Fitting a minibinder to a helical surface of mixed polarity

A surface that mixes exposed hydrocarbon with charged groups poses a chemical dilemma: a binder must cover the nonpolar side chains without leaving their polar neighbours stripped of water and unpartnered. The largely helical site considered here, on a DUF86 domain-containing protein from Enterococcus, is such a surface.

Target sequence: MEQKDKFSLTNIVIIIDEIRETVTKLGNSFFSFENDSDYQKSVAFSLTQVGEMIRHNLSDELKEKYADISWDHYRLFRNDLVHAYNTIDLKEIWYFVQNDLKPLEEYIRYILVEEQGR

Starting minibinder, 94 residues: VSFWFFFDDTLFAAHIRARLEKLLDFLEELRNDGDEEDPDDFEEILDVLRNQFFPMADFLKYINDDDLFELVRRTADLLRRLKDEVRRRKDRDR

The predicted pose of the binder on its target:
Amino acid sequence: MEQKDKFSLTNIVIIIDEIRETVTKLGNSFFSFENDSDYQKSVAFSLTQVGEMIRHNLSDELKEKYADISWDHYRLFRNDLVHAYNTIDLKEIWYFVQNDLKPLEEYIRYILVEEQGR
Amino acid sequence: VSFWFFFDDTLFAAHIRARLEKLLDFLEELRNDGDEEDPDDFEEILDVLRNQFFPMADFLKYINDDDLFELVRRTADLLRRLKDEVRRRKDRDR
Repeated sequence: MEQKDKFSLTNIVIIIDEIRETVTKLGNSFFSFENDSDYQKSVAFSLTQVGEMIRHNLSDELKEKYADISWDHYRLFRNDLVHAYNTIDLKEIWYFVQNDLKPLEEYIRYILVEEQGR
Repeated sequence: VSFWFFFDDTLFAAHIRARLEKLLDFLEELRNDGDEEDPDDFEEILDVLRNQFFPMADFLKYINDDDLFELVRRTADLLRRLKDEVRRRKDRDR
């Protein structure tokens, strides 16, 4: 595995863990999220960082080898966040946090173990 | 006006600052250890960090925070200096 892929995968896991810590501290409910704009932007910012690393830093070879997740799902969500001009659908962000981060993290941890010593 | 534009987002600005500070700290570690690294591996990591940095720096257009702006400038300057140093090392080794 290329050093850039290992570095990027490790950082994605770290960011996902930080999002979970934020959710735990600020309230694991859509009500708490919906009523705190700093919470909303901090989470959305972290999600843009995850999608950006997938878009730019992970090699095509890695993404082709480990295709049991849709890497484009995370990249395209980042595009939606970056281009939010008037309103953003907070329910979409909350759904993504609640449902899409755990599969990504678990698969990345699997990749990191699978590539260990290669 | 976009979702990101907000004058009173002190926690959001602090979150970006904290992440930029971690990036800057890592760049300083690379600067201190860079002479011992393979230049190609070092350049590859710098490219990854650059690709993390510039999207973060782009958020300056939504945030009115002079300290954050200065942190972004310091980080950009360090990235540029490290990339120039790697290029000079590769040219010397030819």

The binder meets the target through an N-terminal loop and its first two helices. All structures and changes in binding described here are computational predictions, not experimental observations. Each mutant is made from and compared with the parent, meaning the best design so far, and mutated positions always belong to the binder.

Changing F to L at position 3 and M to A at position 56 is predicted to weaken binding greatly. In the parent, loop residue F3 lies against target Q40, K41 and A44, while M56 in helix 2 covers target F45 and Q49. The mutant cannot be placed reliably on the target. Both mutations remove nonpolar bulk, which may leave these patches underfilled, and neither is kept.

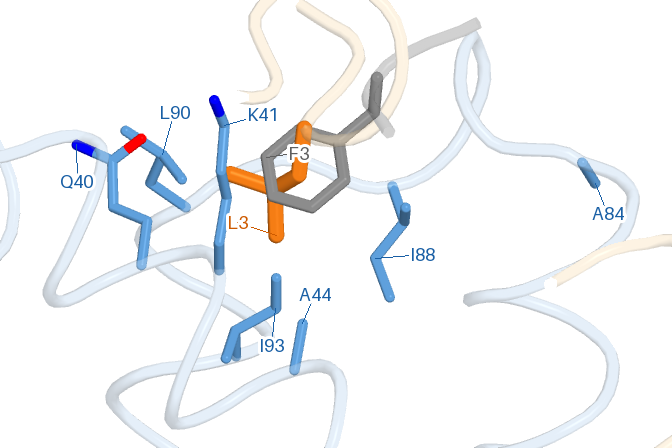
F to L at position 3 near target Q40, K41, A44 and A84, with the old side chain gray, the new one orange and target residues blue. These views use one predicted model apiece and draw its polar contacts as dashes; the discussion ignores those that don't recur across predictions.

A mutant with F to G at position 6 and Q to N at position 52 is predicted to bind more tightly. Glycine gives up most of the loop's contact at this position with target K41. In helix 2, the shorter amide stays against target M53 and gains a hydrogen bond to target N57. Elsewhere, the backbone of binder T10 bonds to target D38, although binder R19 loses its bond to target S46. Neither mutation can be credited alone, and both pass into the new parent.

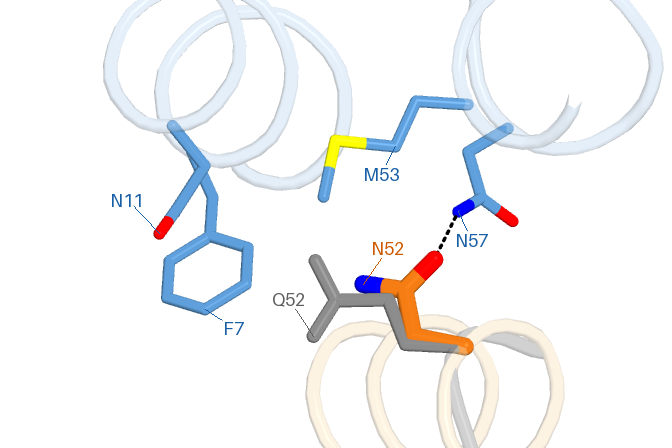
Q to N at position 52, with target F7, N11, M53 and N57.

Combining F to N at position 12 with V to D at position 48 is expected to reduce affinity sharply. The parent's F12, in helix 1, rests on target K41 and F45, and its V48, in helix 2, meets target K4, F7 and N57. No dependable complex emerges, plausibly because small polar groups are poor covers for aromatic rings. The parent stands.

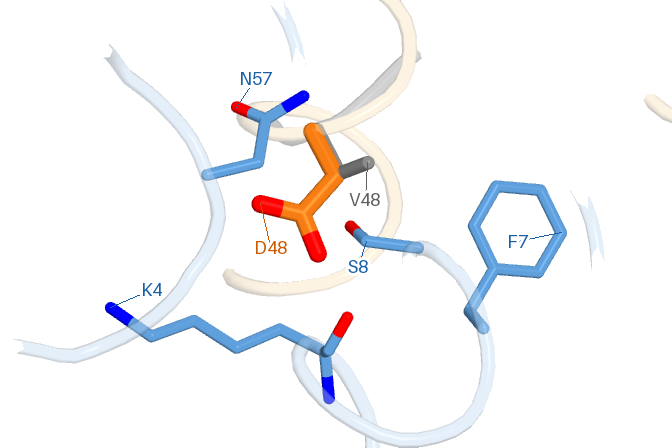
V to D at position 48, overlaid on the parent's pose beside target K4, F7, S8 and N57.

The pairing of F to M at position 5 and F to R at position 26 is predicted to be severely damaging. Binder F5 only grazes target K41 from the loop, whereas F26 in helix 1 lies against target F7. A charge beside that ring may be unfavourable, but the mutant's placement is too uncertain to tell, and it is discarded.

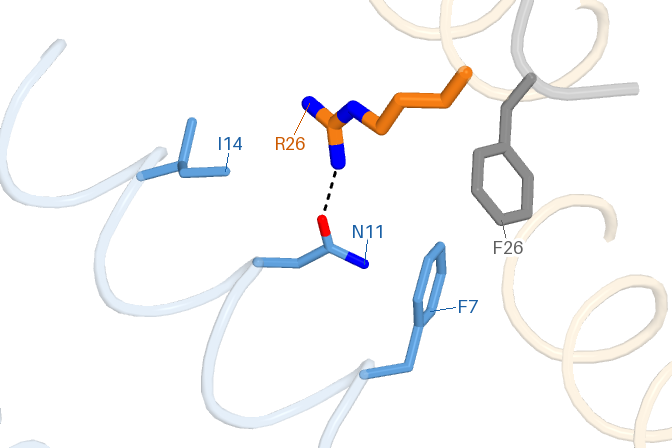
F to R at position 26, with target F7, N11 and I14.

With F to Y at position 12 and R to Q at position 19, the design underperforms badly in silico. The parent's F12 covers target K41 and F45, while R19, further along helix 1, touches target I15 and forms a salt bridge with target E18. The added hydroxyl may be hard to bury, and glutamine cannot replace the ion pair. Both explanations are inferences, since this rejected mutant has no trustworthy bound structure.

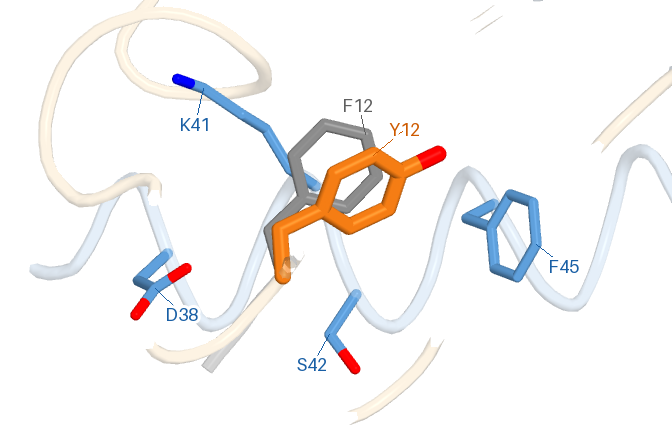
F to Y at position 12, overlaid on the parent's pose beside target D38, K41, S42 and F45.

Mutating L to V at position 11 and M to K at position 56 is predicted to make the design bind far more weakly. Binder L11, early in helix 1, contacts target D38 and S42, and binder M56 contacts target F45. The new contacts are unresolved, though lysine would bring a charge to a ring previously covered by a nonpolar chain. Both mutations are dropped.

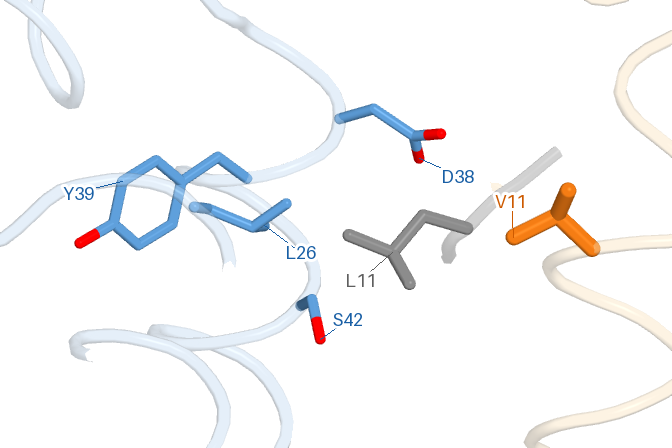
L to V at position 11, overlaid on the parent's pose beside target L26, D38, Y39 and S42.

Together, L to Q at position 11 and I to L at position 16 are expected to reduce affinity greatly. The first puts a polar group beside target D38 and S42, and the second reshapes a helix 1 side chain resting on target F45. Branching may matter against that ring, but without a credible bound arrangement or a single mutant the cause stays open. The parent is retained.

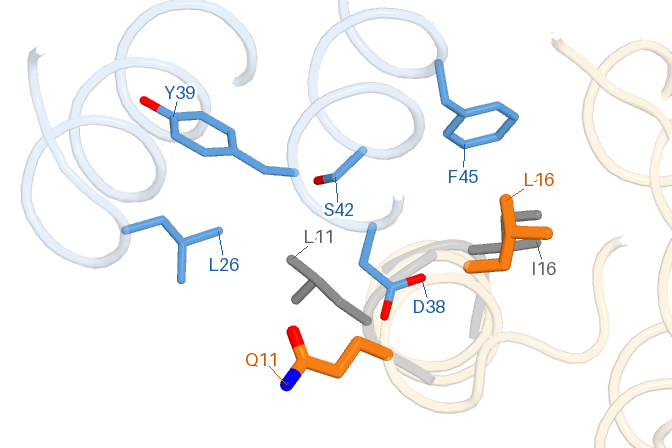
L to Q at position 11 and I to L at position 16, with target D38, Y39, S42 and F45.

The mutations D to Q at position 8 and N to L at position 52 are predicted to be tolerated, with binding about unchanged. Loop position 8 only skims target D38 in either form. Leucine keeps the contact with target M53 but cannot hydrogen-bond to target N57, which suggests that this bond is dispensable. With no gain, the parent remains.

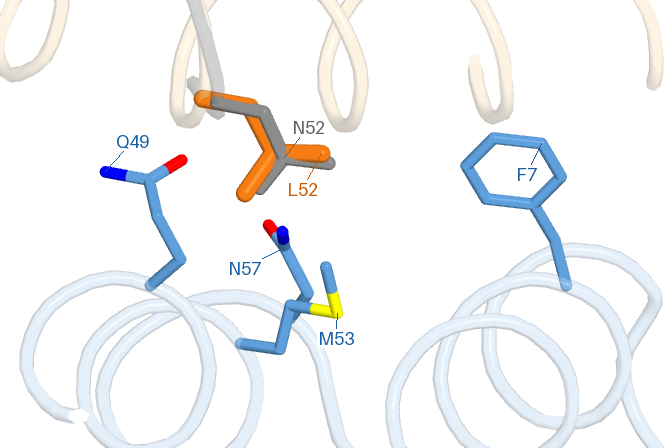
N to L at position 52, with target F7, Q49, M53 and N57.

A mutant carrying F to Q at position 12 and N to R at position 51 is predicted to bind much more weakly. It loses the ring that covers target K41 and F45, along with the helix 2 amide that touches target H56 and hydrogen-bonds to target N57. It finds no convincing position and is set aside. The repeated losses implicate F12, although it never changes alone.

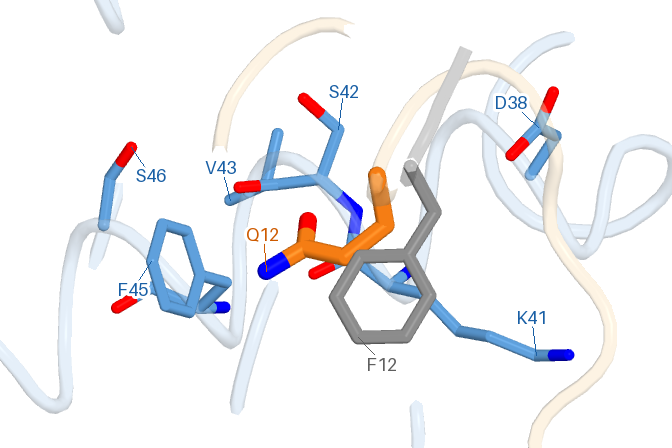
F to Q at position 12, overlaid on the parent's pose beside target D38, K41, S42 and F45.

Introducing F to M at position 26 with V to D at position 48 is predicted to be highly damaging. Both parent residues lie against target F7, and the mutant's own contacts cannot be established. Aspartate at position 48 again accompanies a large loss, consistent with the cost of dehydrating a carboxylate beside a phenyl ring. Neither mutation is carried forward.

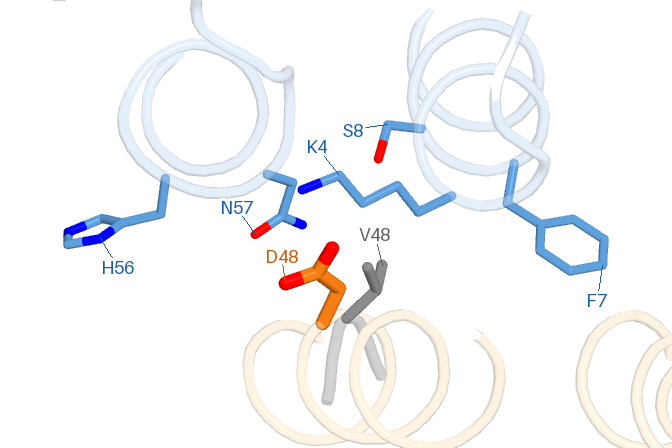
V to D at position 48, with target K4, F7, S8, H56 and N57.

Changing S to N at position 2 and P to V at position 55 is predicted to strengthen binding. Where serine scarcely reaches target A84, the loop's new asparagine rests on target Y85. Valine contacts target E52 as proline does, but restores a backbone NH and may make helix 2 more regular. Binder R19 gains hydrogen bonds to target S46 and Q49, and binder N51 to target E52, while binder W4 and N52 lose touch with target T48 and M53, respectively. This mutant becomes the parent.

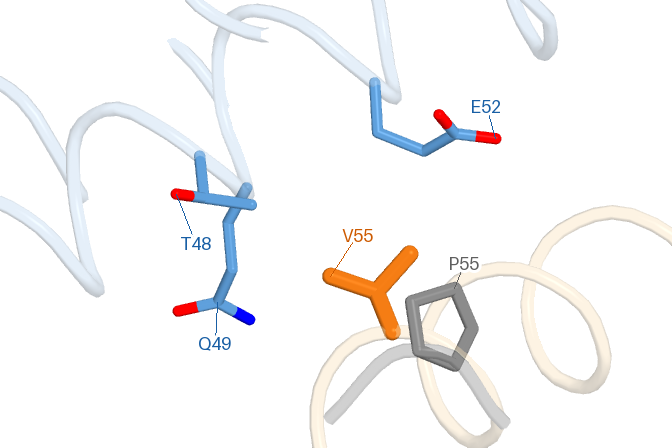
P to V at position 55, with target T48, Q49 and E52.

The combination of F to Y at position 3 and R to M at position 19 underperforms by a wide margin in silico. Binder F3 sits among target Q40, K41, A44 and I88, where a hydroxyl may not fit. Methionine can reproduce neither arginine's salt bridge to target E18 nor its hydrogen bonds to target S46 and Q49. The mutant's binding geometry is undetermined, and it is not kept.

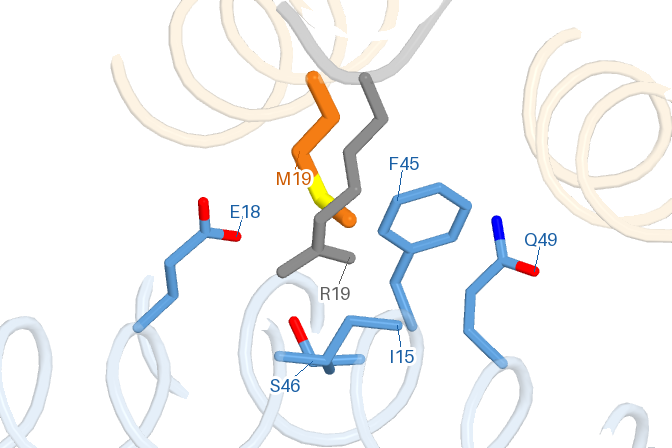
R to M at position 19, with target I15, E18, F45, S46 and Q49.

Mutating W to Y at position 4 and E to Q at position 44 is expected to reduce affinity. The loop tryptophan lies across target K41, A44 and F45 and hydrogen-bonds to the backbone of target L81, whereas tyrosine holds no lasting contact. In helix 2, glutamine turns a like-charge approach to target E2 into a hydrogen bond and also bonds to the backbone of target Q3 and K4. Losing the indole apparently outweighs these gains, and the parent stays.

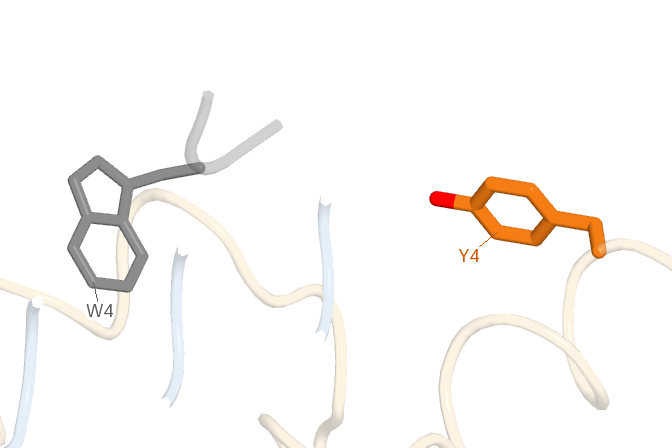
W to Y at position 4, with the parent overlaid on the mutant's pose and no target residue near enough to draw.

With F to D at position 5 and D to E at position 8, the design is predicted to bind more weakly. Position 5 remains at the fringe of target K41, position 8 loses its faint contact with target D38, and binder L11 parts from target S42. These small changes do not readily explain the result. The mutant is discarded.

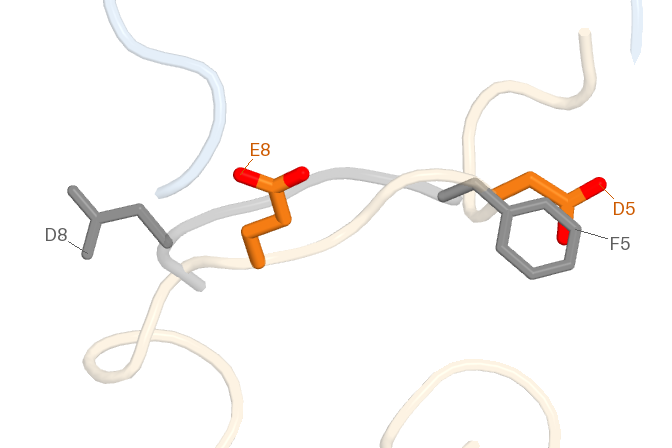
F to D at position 5 and D to E at position 8, with no target residue near enough to draw.

Pairing L to N at position 11 with N to L at position 51 is predicted to weaken binding severely. The new asparagine hydrogen-bonds to target D38 but no longer reaches target S42. Leucine lies against target E52 and H56 without the former bonds to target E52 and N57, perhaps leaving polar groups covered but unsatisfied. Binder W4 also loses its bond to target L81. The parent is unchanged.

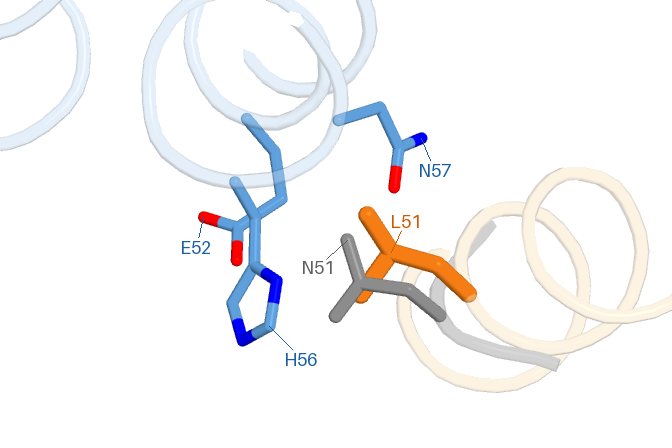
N to L at position 51, with target E52, H56 and N57.

The mutations L to S at position 11 and N to D at position 51 are predicted to be tolerated, with no clear change. Serine keeps little contact with target D38, while aspartate preserves the bond to target N57 but sits near the like charge of target E52. The binder shifts, its F3 leaving target Q40, K41 and A44 as its T10 and F12 gain contacts that may compensate. The mutant is not adopted.

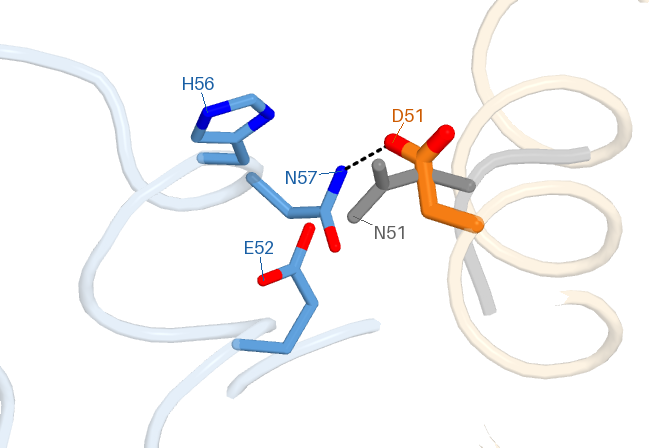
N to D at position 51, with target E52, H56 and N57.

Changing T to P at position 10 and F to Q at position 26 is expected to enhance affinity. Proline gives up a backbone hydrogen bond to target D38, but may suit the start of helix 1. Glutamine trades contact with target F7 for a hydrogen bond to target N11. In the loop, binder F3 and W4 both gain contact with target Y85, and W4 regains target T48. The two mutations are kept together, their separate contributions unknown.

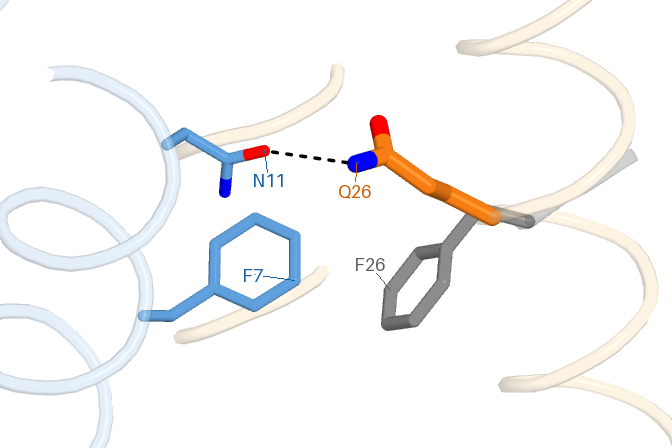
F to Q at position 26, with target F7 and N11.

This mutant is the best design overall and far outperforms the start in silico, with a confidently modelled interface. Its new residues are N2, G6, P10, Q26, N52 and V55.

Final sequence: VNFWFGFDDPLFAAHIRARLEKLLDQLEELRNDGDEEDPDDFEEILDVLRNNFFVMADFLKYINDDDLFELVRRTADLLRRLKDEVRRRKDRDR

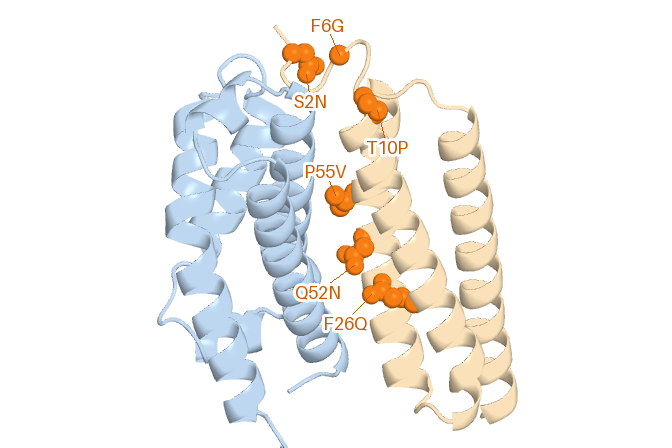
The whole final complex, with the target pale blue, the binder pale orange and side chains that differ from the start as orange spheres.

Because the mutations come in pairs, preferences at single positions remain inferences. The predictions favour a nonpolar cover for target F45, supplied by binder W4, F12, I16, M56 and F59, with binder F3 extending it toward target Y85 and I88. Target F7 appears to want aliphatic neighbours, such as binder I45, V48 and L49. Around these patches, the favoured side chains have specific polar partners: arginine at position 19 for target E18, S46 and Q49, a small hydrogen-bonding residue at 51 for target N57, and glutamine at 26 for target N11. Positions 6 and 52 look more permissive. The predictions argue against shrinking or hydroxylating the aromatic residues at 3, 4 and 12, placing charge at 48 or 56, and removing the charge at 19.